# Editing a minibinder against a putative cytoplasmic protein from Hyphomicrobiales

Target sequence, which may be one domain of the protein: MNAISVPDTLVYIMVSVSAVDSDMREAEMLRIGNIVKTLPVFENYDPDRLVEAAKACRDILQADEGMETVLQIAGQLPAHLHSTAYALATEIAAADRNVSAEEVRLLQLLRQHLKLDRLTSVALETAARARHQIA

Starting minibinder, 73 residues: MSEFSDEELNRRLDAHEDEIEAAFSDASGSVQWRFFRFLLRIASGEEEPEDFYRRFGGEFGERLLELYRRIVR

Modelled complex:
């Protein structure tokens, strides 16, 4: 397995959450694109790579045990980025204002692979929910 | 189906999180993911519990069916 860059891994995580219960919609891809354009971890990331990374992730997810492959790739991130990865995953999940049951279970598996403690994971989930509240 | 909204199933899965994690300690994460998706499809009426043995098979499948019964009861 070729080494997956940090930015590509973060894209894989966001794509997996977006596509967890259905094929990814254009709006979900645009949301990921906006995140990629605004965060320091993506500072040198080529926007054309985003489409390629999303296709690569989708190909992985179609294979037998594809979700496990993505989760193992996520666990290989440098430890200081594990909270960042989870924050992005919860941001994607919260953006539709209703987190589906599939998304909740994927986030559970993700935090297990990222070895996040409960205080950190709850804080990140709460922050994402707070930012997407309606009036 | 009145007892199996997505919210109710998620609450039960959260309440059993440690037990579920222990049940899958020797399995790949894809097996646990398939278990979750199968439970969600049962709750929505898209699958039946009778297919549990066929999907997971063997003695492991029997243990997962028992776990499912504890989660839903």
């Amino acid at each position: 397995m070729n080494a997956i860059s940090v930015p590509d891994t973060l894209v894989y995580i966001m794509v997996s959450v977006s596509a967890v219960d259905s094929d990814m919609r254009e709006a979900e891809m645009l949301r990921i694109g906006n995140i990629v354009k605004t965060l320091p971890v993506f500072e040198n990331y080529d926007p054309d790579r985003l489409v390629e990374a999303a296709k690569a992730c989708r190909d992985i997810l179609q294979a037998d045990e594809g979700m496990e492959t993505v989760l193992q790739i996520a666990g290989q991130l440098p430890a200081h980025l594990h909270s960042t990865a989870y924050a992005l995953a919860t941001e994607i999940a919260a953006a539709d204002r209703n987190v589906s049951a599939e998304e909740v279970r994927l986030l559970q598996l993700l935090r297990q692979h990222l070895k996040l403690d409960r205080l950190t994971s709850v804080a990140l989930e709460t922050a994402a929910r707070a930012r997407h509240q309606i009036a | 189906m009145s007892e199996f909204s997505d919210e109710e199933l998620n609450r039960r899965l959260d309440a059993h999180e440690d037990e579920i994690e222990a049940a899958f300690s020797d399995a790949s994460g894809s097996v646990q993911w398939r278990f979750f998706r199968f439970l969600l499809r049962i709750a929505s009426g898209e699958e039946e519990p009778e297919d549990f043995y066929r999907r997971f098979g063997g003695e492991f499948g029997e243990r997962l069916l028992e776990l499912y019964r504890r989660i839903v009861r």

The site centered on a target helix bearing Ala101, Glu102, Val104, Arg105, Leu106, Gln108, Leu109, Arg111 and Gln112, with Val20, Glu65, Met67 and Glu68 alongside. The binder's first helix ran along it, pairing Asp14 with target Arg105. Its second helix presented Trp33, Phe36 and Leu40, and the loop between the two reached target Glu65 and Glu68.

Nothing was measured at the bench: every structure and outcome here was computed. Each mutant was built from, and compared with, the best design so far, called the reference. All edits were in the binder.

## Leu40Ile

Leu40Ile made predicted binding stronger, and the mutant became the reference. Like the leucine, the isoleucine rested against target Ala101 and Glu102, so the contacts did not explain the gain. Isoleucine branches closer to the backbone and may have fitted this patch more snugly.

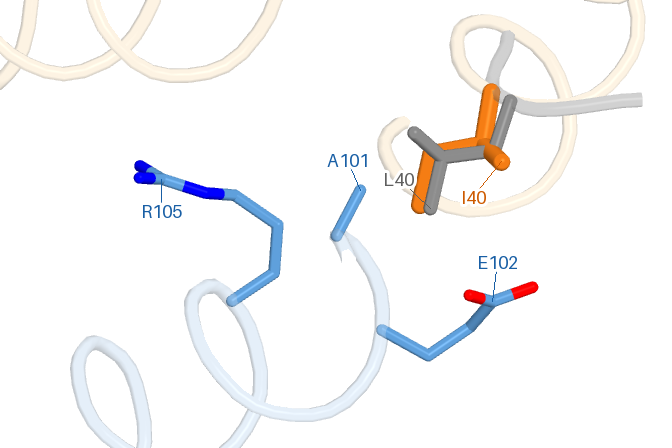
Leu40Ile near target Ala101, Glu102 and Arg105, with the old side chain gray, the new one orange and the target's residues blue. In every panel, a dashed line is a polar contact in that particular model; the text follows the consensus of the predictions, so the two can differ.

## Glu21Leu, Ala27Phe, Arg34Lys and Phe36Asp

These edits were computed to be highly unfavorable, and the reference stood. The mutant could not be placed reliably on the target. Binder Phe36 had covered target Arg105, Gln108 and Leu109, and a small, charged aspartate is a poor substitute for such a ring. That was a plausible cause, though Glu21Leu also altered a contact with target Gln112. Positions 27 and 34 had no lasting partners.

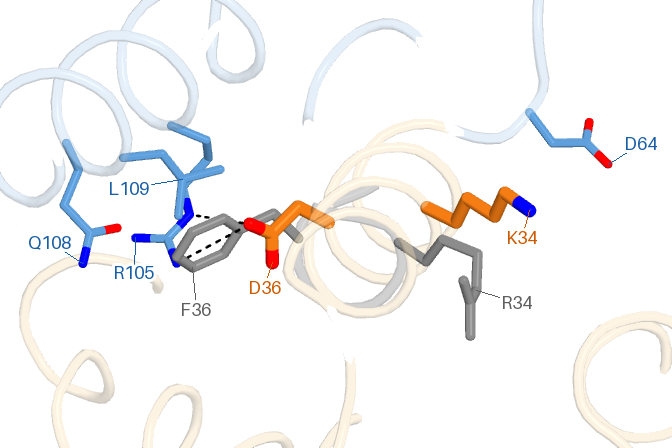
Phe36Asp and Arg34Lys, with target Asp64, Arg105, Gln108 and Leu109.

## Asn10Ser, Gly29Ala and Trp33Gln

With this trio, the modelled interaction got much weaker, and the mutant was discarded. No dependable complex emerged. Binder Trp33 had nestled among target Val20, Met67, Glu102, Arg105, Leu106 and Leu109, a largely nonpolar pocket that glutamine would probably fill poorly. The other edits could have contributed, since Asn10 had lain against target Ala101 and Val104, and the Gly29 backbone had hydrogen-bonded to target Glu68.

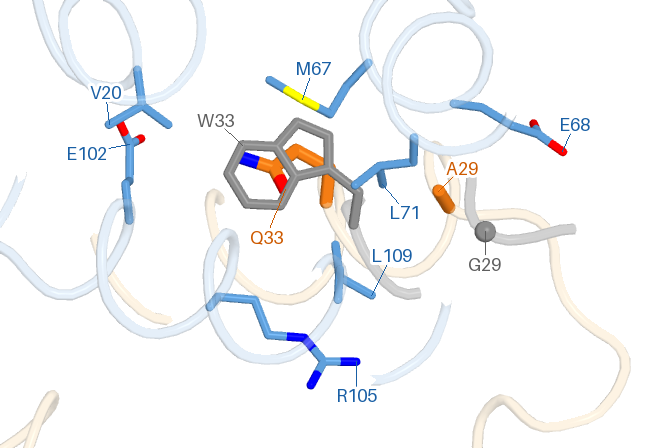
Trp33Gln and Gly29Ala, with target residues including Val20, Met67, Glu68, Arg105 and Leu109.

## Ser2Pro and Arg37Ile

Predicted binding was about the same after Ser2Pro and Arg37Ile, so neither was kept. Position 2, in the binder's opening loop, stayed clear of the target, while Ile37 in the second helix only grazed target Glu102. A salt bridge from binder Asp18 to target Arg118 disappeared without evident cost.

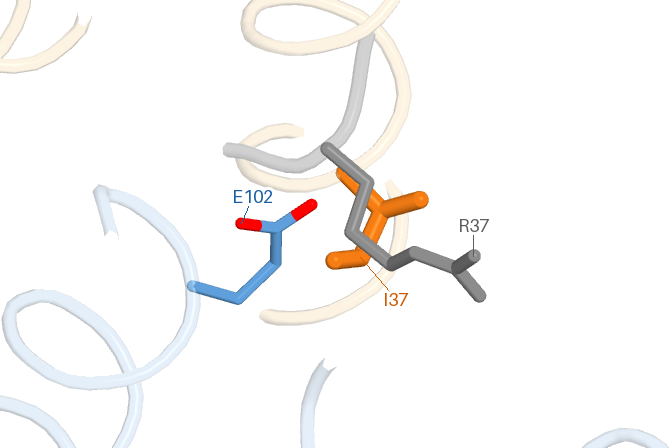
Arg37Ile beside target Glu102.

## Phe36Tyr and Glu46Lys

This pair was computed to be neutral, leaving the reference in place. Tyr36 preserved the ring's contacts and added a hydrogen bond to target Gln108, while loop position 46 had no partner before or after. Binder Glu17, Asp18 and Glu21 lost their links to target Arg111, Arg118 and Gln112, respectively, which may have offset the new bond.

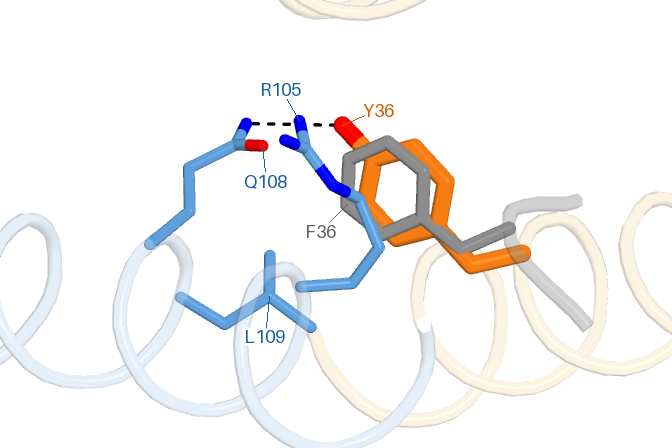
Phe36Tyr with target Arg105, Gln108 and Leu109.

## Glu21Asp and Phe38Leu

The modelled interaction hardly changed with these edits, and they were set aside. Glu21, in the binder's first helix, had leaned on target Gln112, whereas the shorter aspartate only brushed Gln108 and Gln112. Neither residue at position 38 engaged the target, and the bridge from binder Asp18 to target Arg118 again went missing.

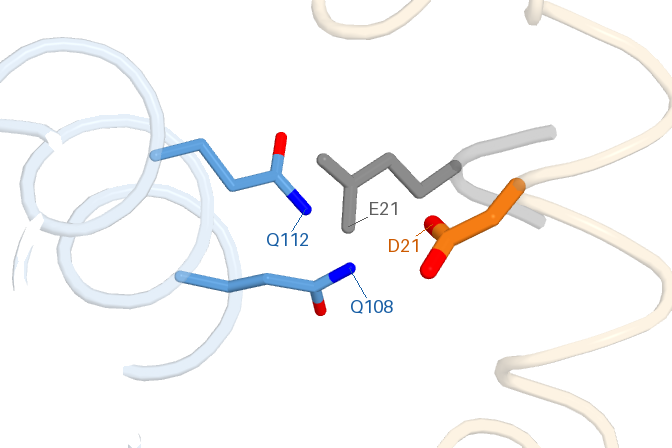
Glu21Asp near target Gln108 and Gln112.

## Glu21Asp, Arg34Lys and Phe36Tyr

Together these edits were computed to be favorable, and all three entered the reference. Asp21 now hydrogen-bonded to target Gln112, and Tyr36 to target Gln108. Lys34 formed a salt bridge with target Asp64, where the arginine had found no regular partner. The bridge from binder Asp18 to target Arg118 was lost.

Asp21 and Tyr36 had each appeared in a neutral mutant, so the gain may have come from the lysine or from the combination. No mutant separated these possibilities.

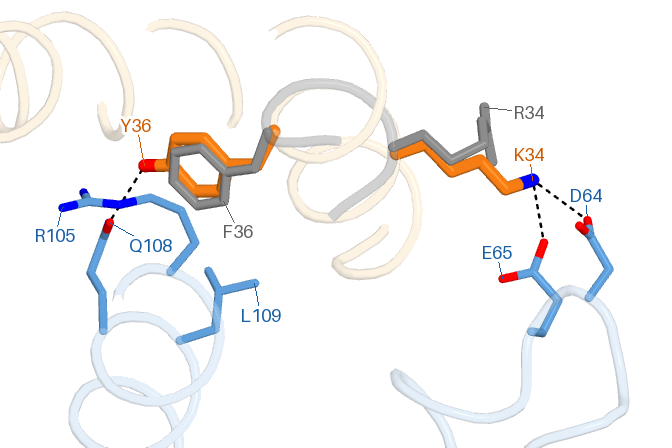
Phe36Tyr and Arg34Lys, with target Asp64, Glu65, Arg105, Gln108 and Leu109.

## Asn10Leu and Tyr36Asp

Predicted binding fell sharply with Asn10Leu and Tyr36Asp, and both were dropped. Leu10 still met target Ala101 and Val104 but could not make the asparagine's hydrogen bond to target Arg105. Asp36 formed a salt bridge with that arginine while giving up target Gln108 and Leu109.

Binder Asp14 switched from target Arg105 to Arg118, Asp6 lost its hydrogen bond to the backbone of target Ala101, and Glu17 left target Gln108. The new charge pairs apparently could not repay the lost packing and hydrogen bonds.

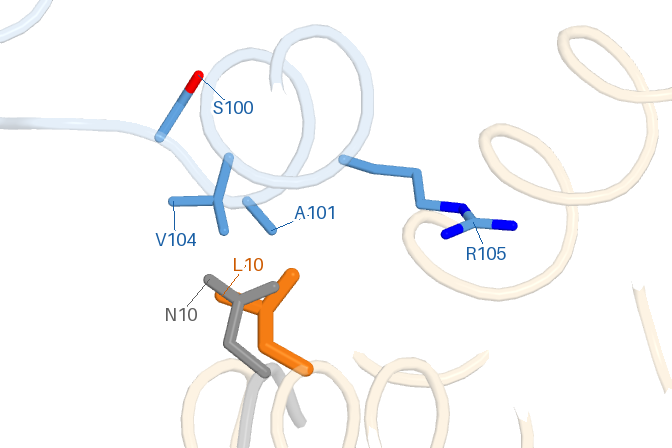
Asn10Leu with target Ser100, Ala101, Val104 and Arg105.

## Asn10Ile, Asp21Ser and Trp33Phe

This set was computed to be strongly unfavorable and was not retained. The binder's placement became uncertain, so only the old contacts offered clues. Isoleucine could not reproduce Asn10's hydrogen bond to target Arg105, serine might not reach target Gln112, and phenylalanine offered the pocket a smaller ring than Trp33. Any of these could have mattered.

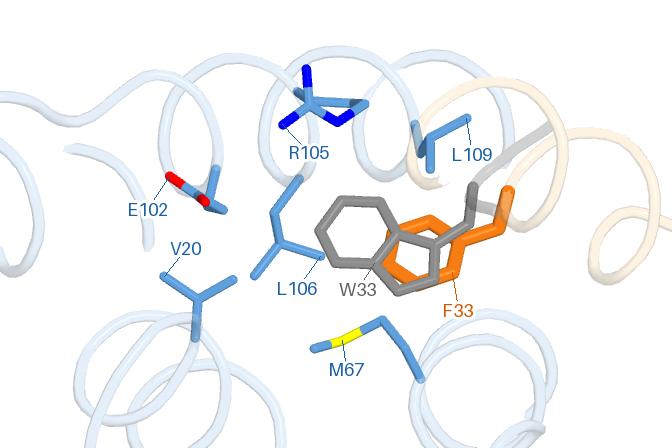
Trp33Phe among target Val20, Met67, Glu102, Arg105, Leu106 and Leu109.

## Asn10Glu, Asp14Ala, Asp21Ser and Lys34Asn

The modelled interaction became far weaker with these edits, and the reference was unchanged. No credible arrangement of the two chains was found. Alanine and asparagine removed the charges behind the salt bridges to target Arg105 and Asp64, while the hydrogen-bonding residues at binder positions 10 and 21 changed too. The polar network may have been disturbed in too many places at once.

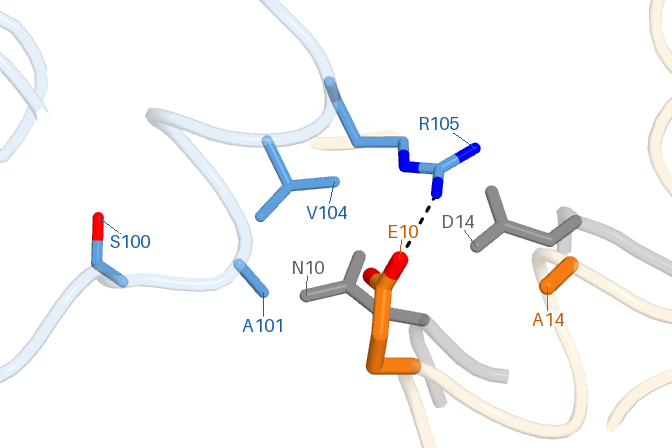
Asn10Glu and Asp14Ala, with target Ser100, Ala101, Val104 and Arg105.

## Arg12Phe and Arg63Glu

These two edits left predicted binding much weaker and were rejected. The complex was poorly defined, although neither arginine, in the binder's first and fourth helices, had held any sustained contact with the target. The contacts therefore gave no explanation. An effect on the binder's own fold or overall charge was possible.

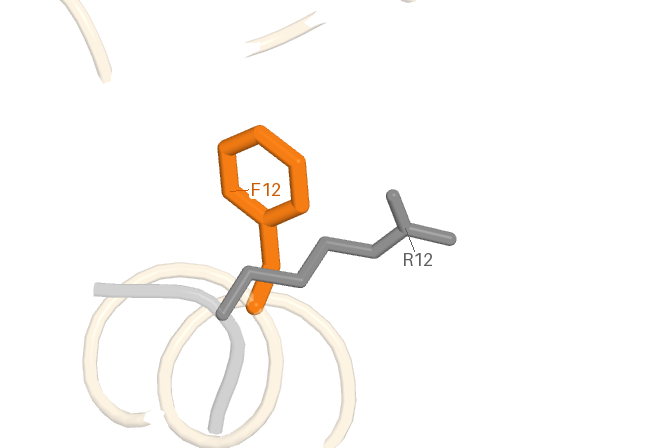
Arg12Phe, with no target residue near enough to be drawn.

## Glu17Val, Asp21Pro, Gln32Asn and Lys34Val

A large loss in predicted binding followed these edits, and none was carried forward from this mutant. Its position on the target was unresolved. Binder Glu17, Asp21, Gln32 and Lys34 had contacted target Gln108, Gln112, Leu109 and Asp64, respectively. Besides changing those contacts, the edits put a proline and two valines into helices. Proline breaks backbone hydrogen bonding and valine is a poor helix former, so the scaffold may have suffered.

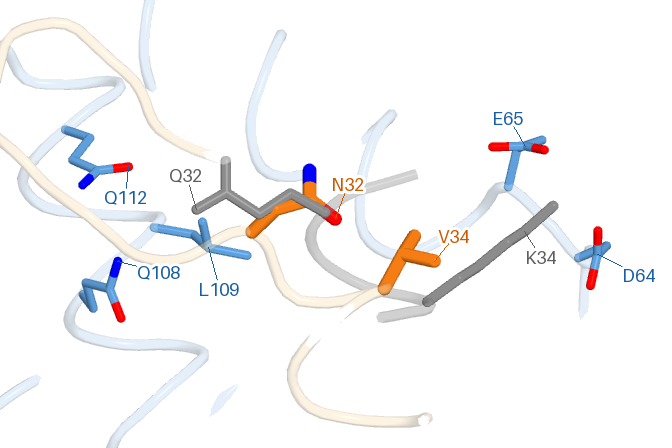
Lys34Val and Gln32Asn, with the mutant laid onto the earlier design's pose near target Asp64, Glu65, Gln108, Leu109 and Gln112.

## Gly29Ala, Phe38Leu, Glu46Lys and Arg55Glu

The modelled interaction got stronger with this group, which gave the new reference. Gly29 had by then only skimmed target Glu68, whereas Ala29 hydrogen-bonded to it through the backbone. Binder Ser30 exchanged packing against that residue for a hydrogen bond to its backbone, and binder Asp6 gained contact with target Ser100.

Positions 38, 46 and 55 had no persistent partners. Alanine may have steadied the loop, since it is less flexible than glycine, but its effect was not isolated. Its earlier appearance, in a much weaker mutant, had been alongside Asn10Ser and Trp33Gln.

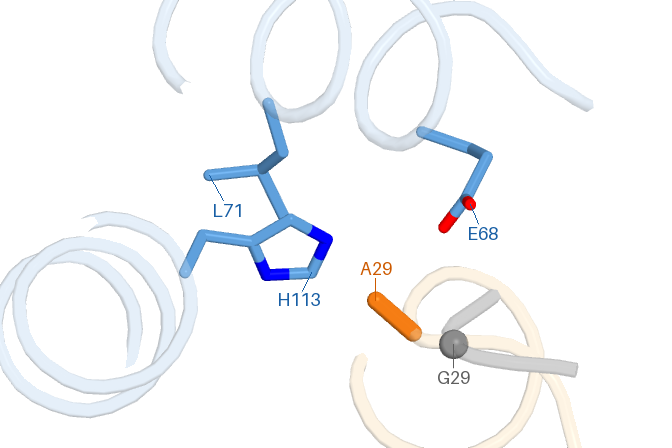
Gly29Ala near target Glu68, Leu71 and His113.

## Asn10Leu and Phe24Leu

This pair was computed to be very unfavorable, so the reference stayed. The prediction did not settle on a binding mode. Leucine at position 10 again removed the group that hydrogen-bonded to target Arg105. Phe24 had no regular target contact, but shrinking it could have disturbed packing within the binder.

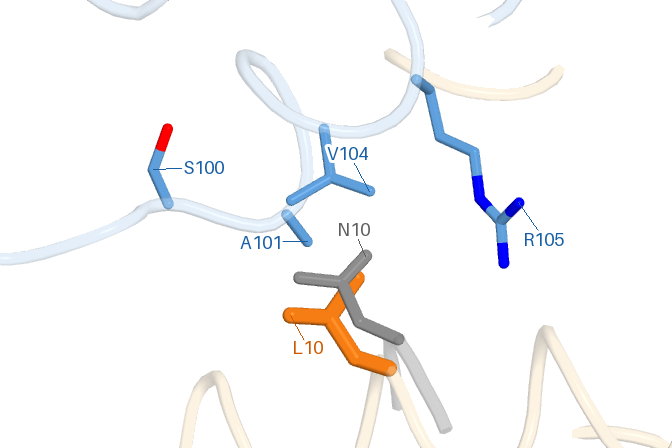
Asn10Leu beside target Ser100, Ala101, Val104 and Arg105.

## Asp14Leu and Trp33Phe

Predicted binding was weaker with Asp14Leu and Trp33Phe, and the mutant was passed over. Leu14 lay against target Val104 instead of forming a salt bridge with Arg105. Phe33 kept most of the pocket contacts but no longer reached that arginine.

The first helix also changed partners. Binder Asn10 left target Ala101 and Arg105 to hydrogen-bond with the backbone of Val99, and binder Asp6 lost target Ser100. Binder Leu13 gained target Ala101, and Asp21 took up a salt bridge with target Arg105. This alternative grip seemed to compensate only in part.

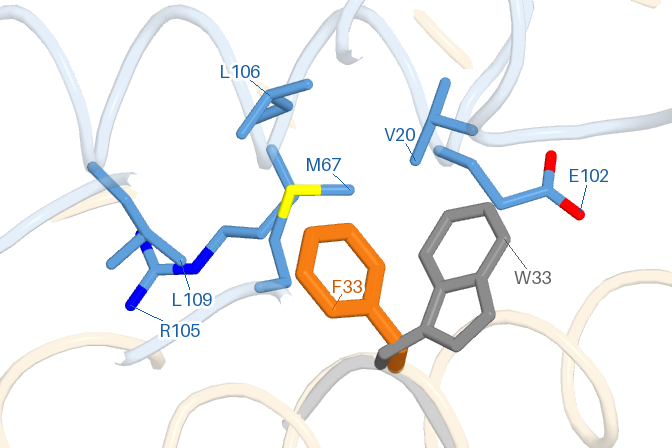
Trp33Phe, with the old binder laid onto the new pose among target Val20, Met67, Glu102, Arg105, Leu106 and Leu109.

## Ser2Pro

On its own, Ser2Pro left the modelled interaction essentially unchanged and was not adopted. Neither serine nor proline engaged the target. This agreed with the neutral result when it accompanied Arg37Ile, and suggested a tolerant position.

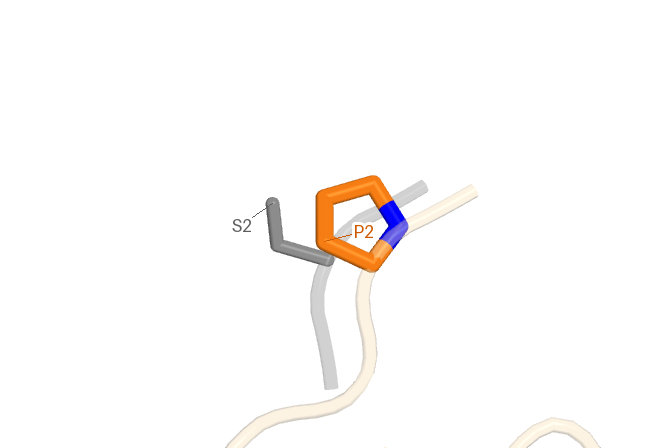
Ser2Pro, with no target residue within drawing range.

## Asp14Trp and Tyr36Glu

The modelled interaction weakened greatly with these edits, and both were abandoned. No trustworthy complex remained to inspect. Tryptophan removed the charge that paired with target Arg105, and glutamate removed the ring spanning target Arg105, Gln108 and Leu109. In effect the acidic and aromatic groups had swapped places, which suggested that where each sat was important.

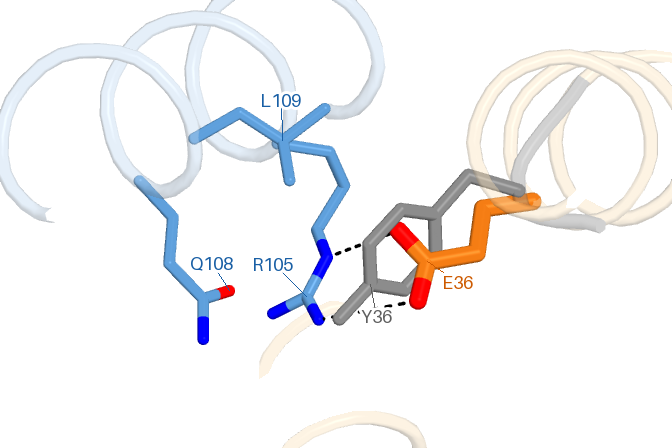
Tyr36Glu with target Arg105, Gln108 and Leu109.

## Tyr36Asp and Arg37Glu

These edits were computed to be markedly unfavorable and did not displace the reference. The binder's location was again uncertain. Aspartate stripped away the ring at position 36, and Arg37, which had lightly touched target Val20 and Glu102, became an acid that Glu102 might repel. Every mutant with an acid at position 36 had fared far worse, though always in company with other edits.

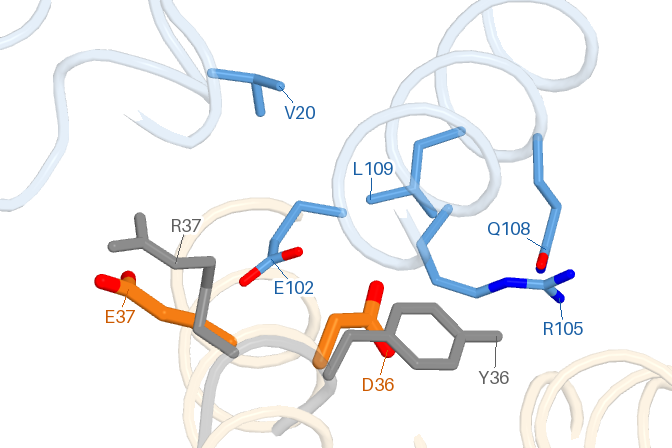
Tyr36Asp and Arg37Glu, with the mutant laid onto the earlier design's pose near target Val20, Glu102, Arg105, Gln108 and Leu109.

## Gln32Asn and Ser44Lys

Predicted binding grew stronger with Gln32Asn and Ser44Lys, and both were kept. Ser44, in the second helix, had no steady partner, but the longer, positive lysine formed a salt bridge with target Glu102. Asn32 made only glancing contact with target Glu68 and Leu109, whereas the glutamine had rested on Leu109.

The backbone hydrogen bond to target Glu68 passed from binder Ala29 to Lys34. Binder Glu17 and Asp21 let go of target Gln108 and Gln112, and binder Asp6 came close to the like-charged target Glu102. The new salt bridge was an appealing explanation for the gain, but neither edit was tested alone.

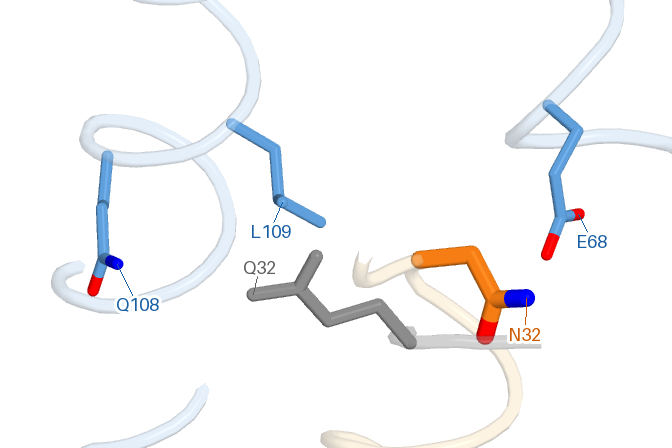
Gln32Asn near target Glu68, Gln108 and Leu109.

## The resulting design

That last mutant was the best design overall, with a well-defined modelled interface and much stronger predicted binding than the start. It carried Glu21Asp, Gly29Ala, Gln32Asn, Arg34Lys, Phe36Tyr, Phe38Leu, Leu40Ile, Ser44Lys, Glu46Lys and Arg55Glu.

Final sequence: MSEFSDEELNRRLDAHEDEIDAAFSDASASVNWKFYRLLIRIAKGKEEPEDFYREFGGEFGERLLELYRRIVR

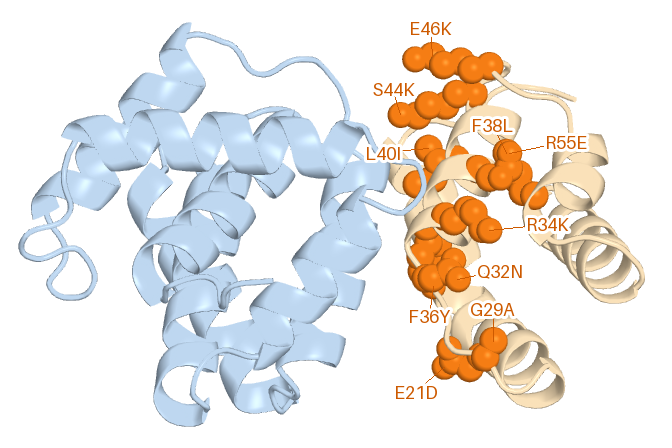
The whole final complex, with the target pale blue, the binder pale orange and side chains that differ from the start as orange spheres.

## What the predictions favored

The predictions favored two aromatic anchors on the binder's second helix. Trp33 filled the pocket lined by target Val20, Met67, Leu106 and Leu109, while phenylalanine or tyrosine at position 36 covered target Arg105, Gln108 and Leu109. Nearby, isoleucine was preferred to leucine at position 40, the only gain traced to a single edit.

On the first helix, they favored keeping the residues around target Arg105: Asn10 for a hydrogen bond, Leu13 for packing and Asp14 for a salt bridge. Binder Asp6 held the backbone of target Ala101. At the rim, lysines at binder positions 34 and 44 accompanied gains near the target's acidic Asp64, Glu68 and Glu102, although only Lys44 had a salt bridge in the final model.

The changes to avoid were an acid at position 36, a smaller residue at 33, and replacement of Asn10 or Asp14. All mutants with such edits had weaker predicted binding, though each carried more than one edit. The result for Arg12Phe with Arg63Glu also argued for caution with residues that do not touch the target.